# Editing a nanobody against CutA

A glutamate sat in an exposed loop just beyond a helix of the target, offering a partner both its charged side chain and its backbone. The target was the divalent-cation tolerance protein CutA from an unclassified Thermococcus, and the binder was a 115-residue nanobody. All structures here were modeled, so every effect on binding should be read as a prediction, not a measurement.

Target sequence: MEAVLVYTTFPDWESAKKIAREILERKLAVCANMREHEALYWWEDEIKEEKEVGVFFKTEVSKWKDLRNALLELHPYETPMISRIDLDKLNREYSEWMARVLFG

Starting nanobody: QVQLQESGGGLVQPGGSLRLSCAASGSIFNRVAVGWYRQPPGKQREWVATIKVSGFTLYADSVKGRFAISRDNAKNTVYLQMNDLKPEDTAVYYCNAAITRFGSWGQGTQVTVSS

Backbone model:
Amino acid sequence: MEAVLVYTTFPDWESAKKIAREILERKLAVCANMREHEALYWWEDEIKEEKEVGVFFKTEVSKWKDLRNALLELHPYETPMISRIDLDKLNREYSEWMARVLFG
Amino acid sequence: QVQLQESGGGLVQPGGSLRLSCAASGSIFNRVAVGWYRQPPGKQREWVATIKVSGFTLYADSVKGRFAISRDNAKNTVYLQMNDLKPEDTAVYYCNAAITRFGSWGQGTQVTVSS
């Protein structure tokens, strides 16, 4: 059991919640932690500022490829950033719960 | 660089229909997702629908089954067909080229649903 976080960002709460729910329903993650943030970013020689919703999905490394592919299909951005963050240690009882949700 | 122009807004009765247009200039129109967003009075801008380069379409739950997004690459235009309009659909509607994040915003087109 190798736990990972998968991070991506959405344009608003409704898209974030809708897609996060779909990901959980497909058993590609056990949890989605969502938070609104302000983003500063370069766009055509300007720094723009927008609000976005960042989502951390809690899952297992074997789900990474399918989760990434589902997010690429469902995401409202054409080329969203989707990153995997490996977790070094996770407490045993939580890890066992994750395994029961993901693998049954 | 993609420049987008919204049109087709207006005053409509509840239950009515409108078709919004998002006309694009620039050579990359058929290489980007286009999204419709709306800003209701006194609220933050919210996502409505997206059409991806693949043709895959996504809708907010509040409009699913009532709105349809489509793309005409020959005309460099994305449409939002809005049916069964409700007072809560009243907003300024914007289209945006959503590549990695938001692109530039235009002036939008006003939709008012009122009896």
């Amino acid at each position: 059991m190798e736990a990972v976080l998968v991070y991506t960002t959405f344009p608003d709460w409704e898209s974030a919640k809708k897609i996060a729910r779909e990901i959980l329903e497909r058993k590609l993650a056990v949890c989605a932690n969502m938070r609104e943030h302000e983003a500063l970013y370069w766009w055509e020689d300007e720094i723009k500022e927008e609000k976005e919703v960042g989502v951390f999905f809690k899952t297992e490394v074997s789900k990474w490829k399918d989760l990434r592919n589902a997010l690429l299909e469902l995401h409202p951005y054409e080329t969203p950033m989707i990153s995997r963050i490996d977790l070094d240690k996770l407490n045993r009882e939580y890890s066992e719960w994750m395994a029961r949700v993901l693998f049954g | 660089q993609v420049q987008l122009q919204e049109s087709g807004g207006g005053l409509v009765q509840p239950g009515g229909s409108l078709r919004l247009s998002c006309a694009a200039s620039g050579s990359i129109f058929n290489r980007v997702a286009v999204g419709w967003y709306r800003q209701p009075p006194g609220k933050q801008r919210e996502w409505v629908a997206t059409i991806k380069v693949s043709g895959f379409t996504l809708y907010a739950d509040s409009v699913k089954g009532r709105f349809a997004i489509s793309r005409d690459n020959a005309k460099n235009t994305v449409y939002l067909q809005m049916n069964d309009l409700k007072p809560e659909d009243t907003a300024v509607y914007y289209c945006n080229a959503a590549i990695t994040r938001f692109g530039s915003w235009g002036q939008g087109t006003q939709v008012t649903v009122s009896s």

Numbering runs sequentially along each chain, without an antibody scheme. The glutamate was the target's Glu78, and all three of the nanobody's binding loops (CDR1, CDR2 and CDR3) converged on it. Each trial edited the parent, meaning the best design so far, and was compared with it.

## The Glu78 loop and nearby strands

Trial 1 combined Lys52 to Tyr in CDR2 with Arg101 to Met in CDR3, and predicted binding worsened sharply. The variant could not be placed reliably on the target. Lys52 had hydrogen-bonded to the backbone of the target's Leu72, His75 and Tyr77, while Arg101 had formed a salt bridge with the target's Glu52. Neither replacement carried a positive charge, and either could have been responsible.

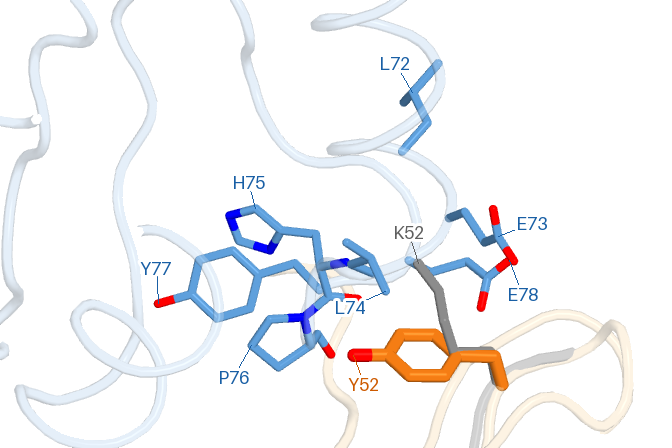
Lys52 to Tyr, laid onto the parent's pose beside target residues Leu72 to Glu78, with the old side chain gray, the new one orange and the target blue. Here and below, any dashes link polar atoms that lie close in one sampled model; the discussion ignores those that don't recur across predictions.

In trial 2, Arg31 to Lys in CDR1 and Phe102 to His in CDR3 boosted predicted affinity, and both were carried forward. Either residue at 31 only grazed the target's Glu78. Phe102 had rested against the target's Pro11 and Glu50, whereas histidine, a ring with polar nitrogens, hydrogen-bonded to Glu50 and leaned on the target's Tyr77. Framework contacts also shifted, so the gain had no single clear source.

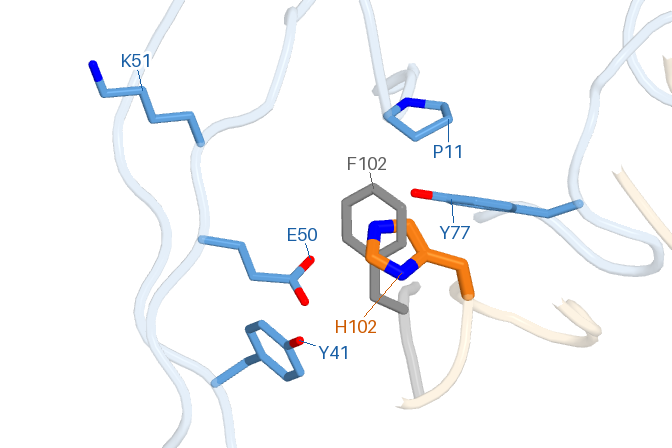
Phe102 to His among the target's Pro11, Tyr41, Glu50 and Tyr77.

## CDR2 and the end of the helix

With Phe56 to Val in CDR2, the binder in trial 3 was predicted to underperform the parent. The ring had lain against the target's helical Glu73 and Leu74, while the shorter valine merely brushed Glu73. The binder's Leu58 also shifted from the target's Lys18 and Ile19 toward Leu74. In this parent, that rearrangement may have mattered as much as the missing ring.

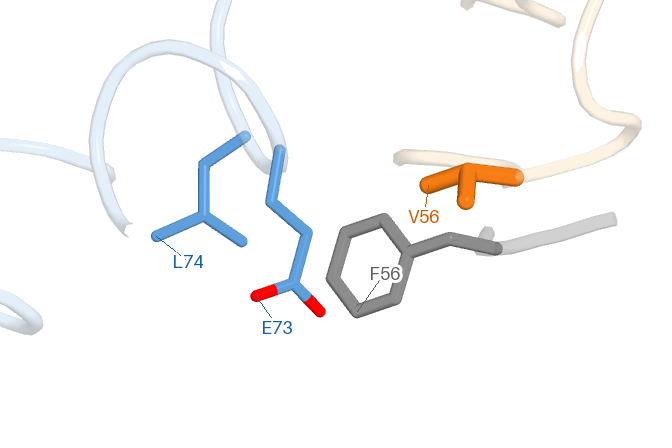
Phe56 to Val beside the target's Glu73 and Leu74.

Once Lys52 to Asn was introduced in trial 4, the design became a far weaker binder in the prediction. No dependable binding mode emerged, and this time the position was tested alone. Backbone carbonyls at the end of a helix welcome a positive hydrogen-bond donor. Asparagine can donate hydrogen bonds, but it probably lacked the reach and charge needed here.

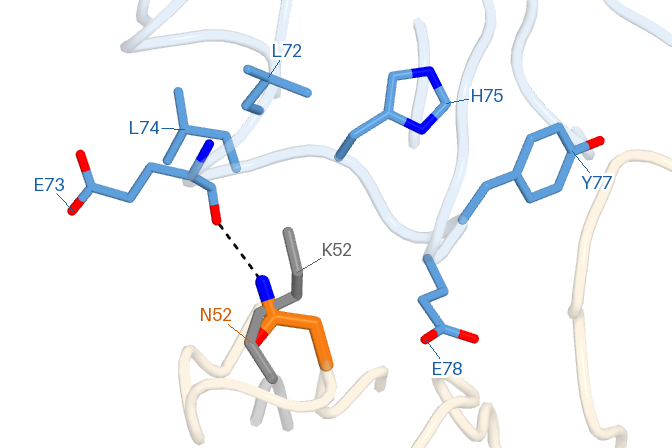
Lys52 to Asn near the target's Leu72, His75, Tyr77 and Glu78.

Trial 5 paired Phe56 to Val with Thr100 to Gly in CDR3, and modeled engagement of the target waned. Valine again gave up the packing against the target's helix. Position 100 only skimmed the target's Tyr77 and Thr79, before and after. Since the valine alone had already done worse, the result said little about glycine.

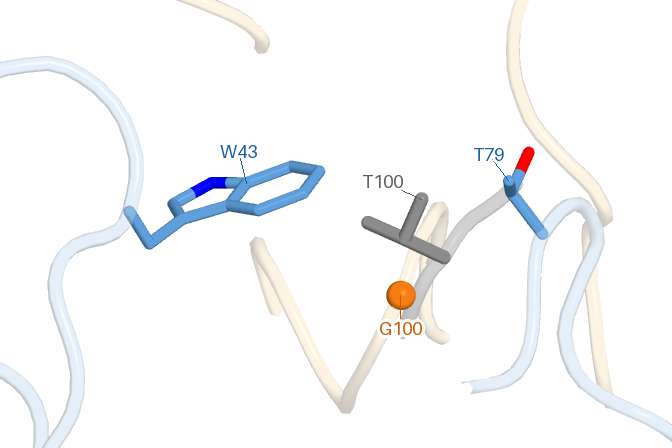
Thr100 to Gly near the target's Trp43 and Thr79.

## Around the target's Tyr77, Glu78 and Glu52

With Val53 to Ser in CDR2 and Arg101 to Gln in trial 6, predicted binding stayed put. Ser53 kept the backbone hydrogen bond to the target's Glu78 and replaced valine's packing with another hydrogen bond. Gln101 traded the salt bridge to the target's Glu52 for a neutral hydrogen bond and nestled against the target's Tyr41 and Tyr77. The charge at 101 appeared dispensable.

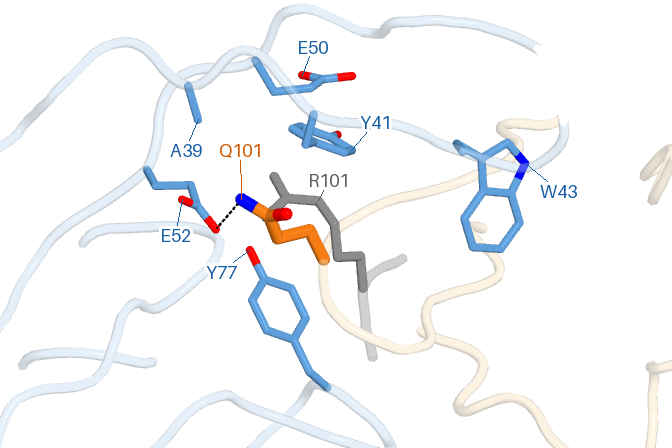
Arg101 to Gln among the target's Tyr41, Glu52 and Tyr77.

Trial 7 brought together Ala98 to Asn and Arg101 to Gln, both in CDR3, and predicted binding improved, making this the new parent. Ala98 had touched the target's Tyr77 and bonded to Glu78 backbone to backbone. Asparagine kept the Tyr77 contact and used its amide to bond to the backbone of the target's Pro76 and Glu78. Gln101 behaved as before. Asn98 was a plausible source of the gain, although it was not introduced alone.

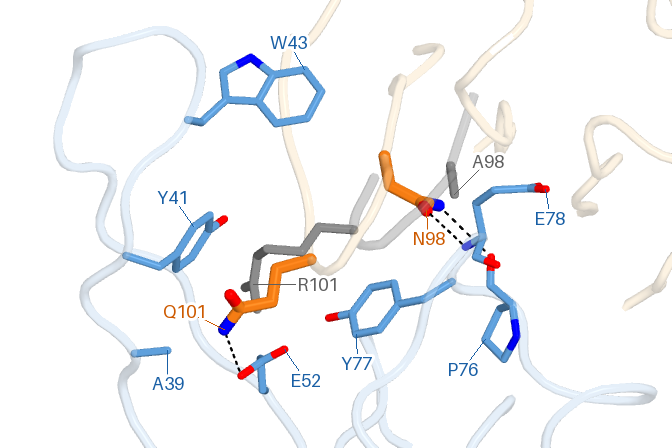
Ala98 to Asn and Arg101 to Gln with the target's Tyr41, Glu52, Pro76, Tyr77 and Glu78.

In trial 8, Val53 to Ser alone spared predicted affinity, and the parent was retained. Serine again exchanged packing for a hydrogen bond to the target's Glu78. The backbone bond survived with either residue, suggesting that it mattered more than the choice between these small side chains.

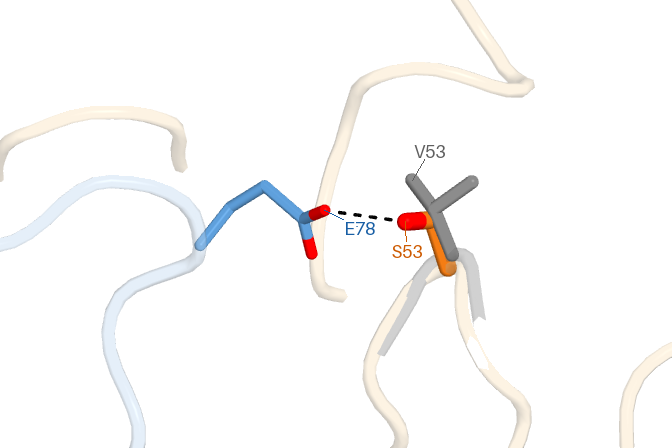
Val53 to Ser beside the target's Glu78.

With Ala33 to Val in CDR1 and Phe56 to Ile in place, trial 9 fell far below the parent in predicted binding. Val33 touched the target's Glu78 as alanine had, but the binder's Lys52 stopped packing against that glutamate. Ile56 had no lasting contact with the target. Crowding at 33 was a possible cause, though the edits were not separated.

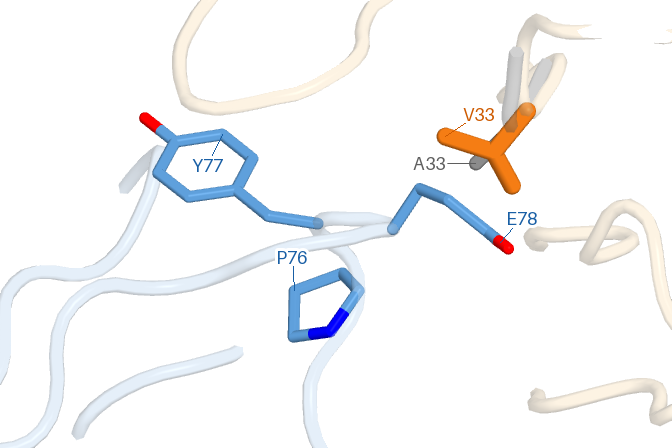
Ala33 to Val beside the target's Pro76, Tyr77 and Glu78.

Once Ala33 to Arg and His102 to Leu were introduced in trial 10, the modeled binder became much weaker. Arg33 made a salt bridge with the target's Glu78 and bonded to the backbone from His75 to Tyr77. Leu102 stayed against the target's Pro11 but lost the backbone bond to Tyr41. Meanwhile, the binder's Lys52 lost its bond to the target's His75, and its Thr50 left Pro76. Arginine may have competed with lysine for the same loop, so that its new contacts displaced useful ones.

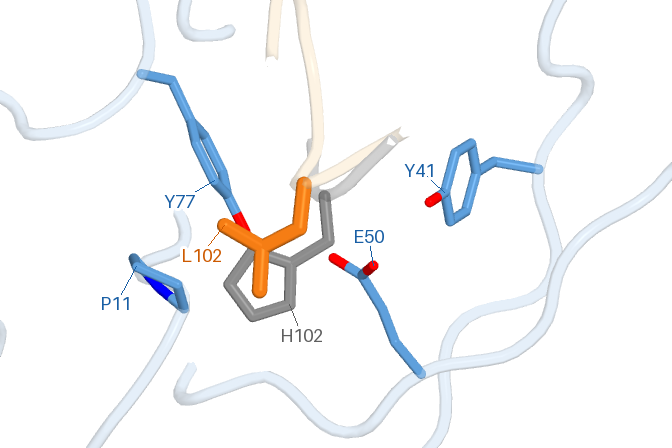
His102 to Leu among the target's Pro11, Tyr41, Glu50 and Tyr77.

In trial 11, His102 to Phe left predicted engagement essentially unchanged, and histidine stayed. In this parent, both rings lay against the target's Pro11 and Glu50, with the same backbone bond to Tyr41. Either ring seemed to serve, which cautioned against crediting histidine for trial 2.

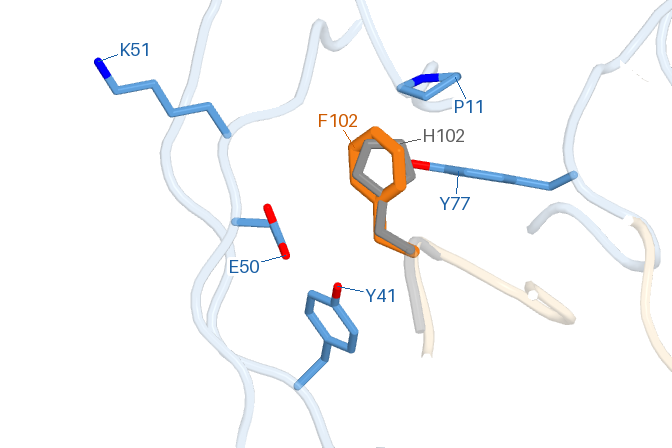
His102 to Phe among the target's Pro11, Tyr41, Glu50 and Tyr77.

## CDR3 and the target's Trp43

With Ser104 to Gly in CDR3, predicted binding went down in trial 12. Serine had hydrogen-bonded to the target's Trp43, whereas glycine made only glancing contact with Trp43 and Lys48. The binder's Asn98 also lost its bonds to the target's Pro76 and Glu78. Removing the hydroxyl and adding flexibility may have unsettled the whole loop.

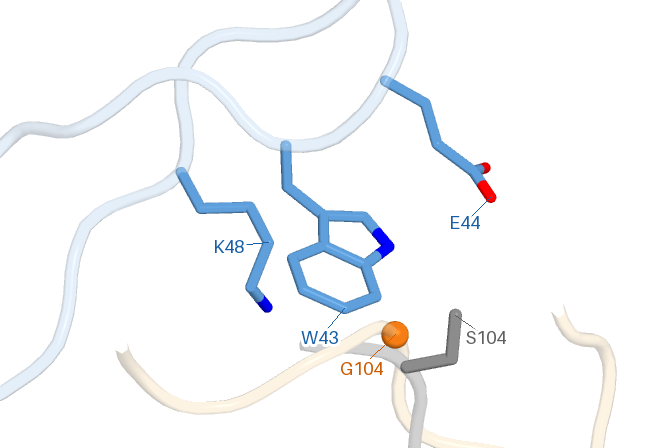
Ser104 to Gly near the target's Trp43, Glu44 and Lys48.

Trial 13 tested Ala97 to Ser and Gln101 to His in CDR3, and predicted binding worsened greatly. Position 97 remained on the fringe of the target's Trp43. His101 kept contact with the target's Tyr41 but lost Tyr77 and the hydrogen bond to Glu52, and the binder's Asn98 again lost its bonds. A rigid ring may have reached Glu52 less easily than glutamine or arginine, although Ser97 could also have contributed.

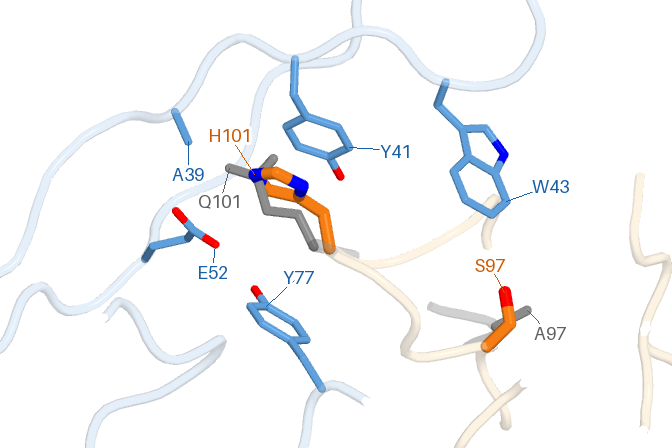
Ala97 to Ser and Gln101 to His with the target's Tyr41, Trp43, Glu52 and Tyr77.

In trial 14, Ile28 to Leu in CDR1 and Gly103 to Ser in CDR3 compromised predicted affinity. Leu28 lost isoleucine's packing against the target's Trp43. Gly103 had lightly touched the target's Trp43 and Lys48, while serine brushed Tyr41 instead. The binder's Asn98 bonds disappeared once more, perhaps because CDR3 needed a backbone shape that glycine adopts easily.

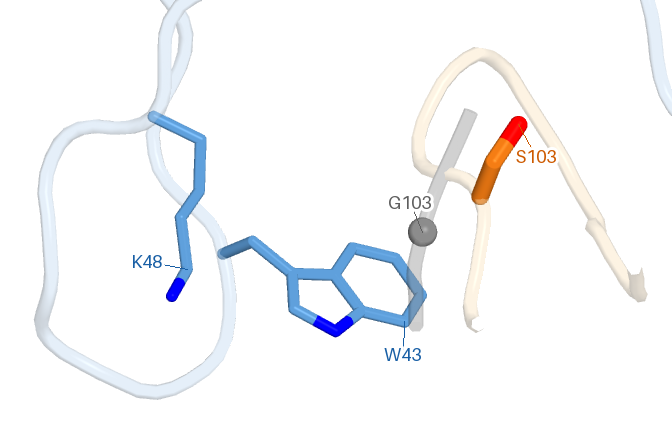
Gly103 to Ser near the target's Trp43 and Lys48.

## CDR1 and CDR2 across the site

With Ala33 to Gln and, in CDR2, Tyr59 to Arg, trial 15 was predicted to underperform the parent by a wide margin. Gln33 added a hydrogen bond to the backbone of the target's Pro76, and Arg59 lost tyrosine's faint contact with the target's Lys18. The framework's Trp47 came away from the target's Asp12, Glu14 and Ser15. Every larger residue tried at 33 had accompanied a steep drop, though always with a second edit.

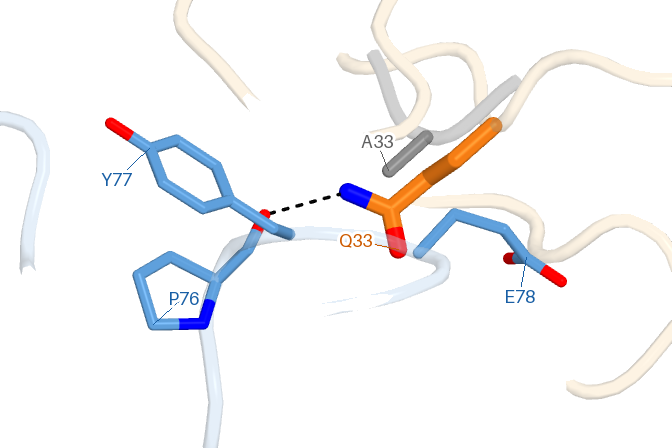
Ala33 to Gln beside the target's Pro76, Tyr77 and Glu78.

Once Ile28 to Leu and Tyr59 to Trp were introduced in trial 16, the predicted binder was neither tighter nor weaker, and neither edit was kept. Leu28 left the target's Trp43 and just reached Glu44, while Trp59 remained marginal to the target's Lys18. The packing at 28 therefore looked expendable, making Ser103 the likelier cause of the decline in trial 14.

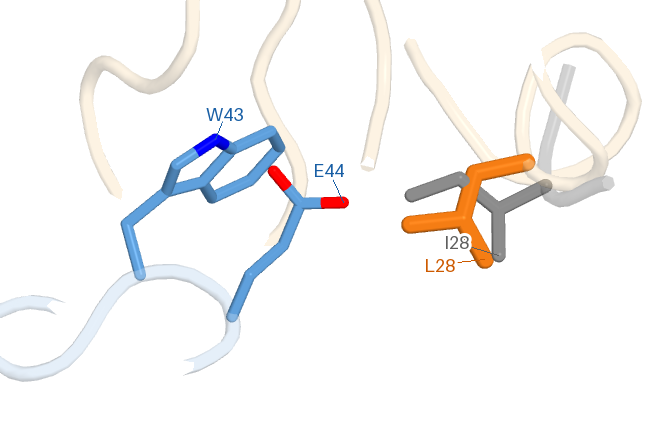
Ile28 to Leu near the target's Trp43 and Glu44.

Trial 17 applied Phe56 to Val to the current parent, and predicted engagement intensified, so the edit was carried forward. Valine gave up the target's Glu73 and Leu74 without finding a stable partner. Elsewhere, the framework's Tyr37 met the target's Pro11, and Trp47 gained contact with the target's Pro76 and a backbone bond to Asp12. The same edit had fared worse before Asn98 and Gln101 arrived. The remodeled CDR3 may have let the binder settle differently, but the local contacts did not explain the reversal.

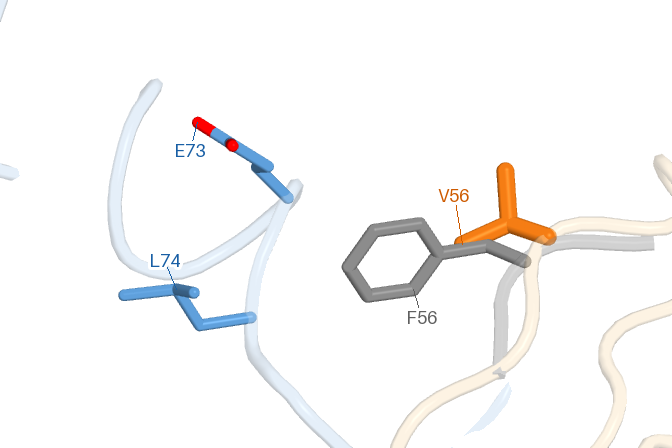
Phe56 to Val near the target's Glu73 and Leu74.

With Thr50 to Met and Lys52 to Thr in CDR2, predicted binding dropped steeply in trial 18. The modeling found no trustworthy arrangement of the complex. Thr50 had rested against the target's Pro76, and methionine's effect could not be separated. However, the result matched the other replacements of Lys52, and threonine was probably too short to reach the target's backbone.

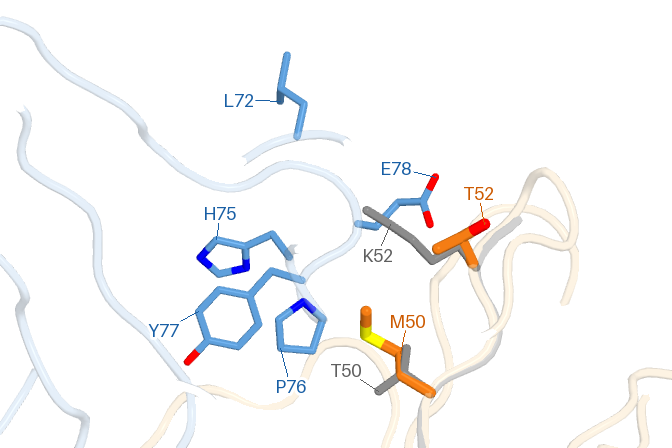
Thr50 to Met and Lys52 to Thr, laid onto the parent's pose beside the target's Leu72 and His75 to Glu78.

## What the target wanted from a binder

The best design came from trial 17 and carried Arg31 to Lys, Phe56 to Val, Ala98 to Asn, Arg101 to Gln and Phe102 to His. It was predicted to bind far better than the start, with a confidently modeled interface.

Final nanobody: QVQLQESGGGLVQPGGSLRLSCAASGSIFNKVAVGWYRQPPGKQREWVATIKVSGVTLYADSVKGRFAISRDNAKNTVYLQMNDLKPEDTAVYYCNANITQHGSWGQGTQVTVSS

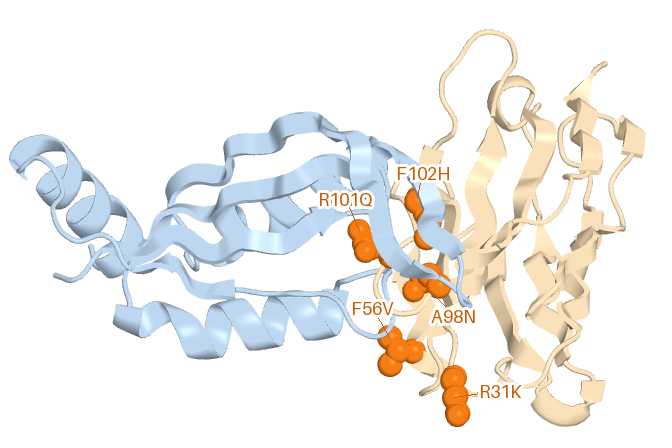
The final complex, with the target pale blue, the binder pale orange and side chains that differ from the start as orange spheres.

Above all, the predictions favored hydrogen bonds to the target's exposed backbone between Leu72 and Thr79. The binder's Lys52 supplied a long, positive donor, Asn98 added a short amide, and Val53 and Ile99 bonded through their own backbones. Beside them, a small alanine was preferred at 33.

Along the target's strands, the predictions favored a flexible donor such as glutamine at binder position 101, histidine or phenylalanine at 102, glycine at 103 and serine's hydroxyl at 104. The framework's Tyr37 and Trp47 covered the target's Pro11 region, and its Arg45 and Asp61 paired with the target's Glu50 and Lys18, although none of these was edited.

Binder positions 28 and 53 tolerated modest changes, while the better residue at 56 depended on the parent. The predictions argued against replacing Lys52, enlarging Ala33 even to gain contacts, or altering CDR3 in ways that pulled Asn98 off the target's loop.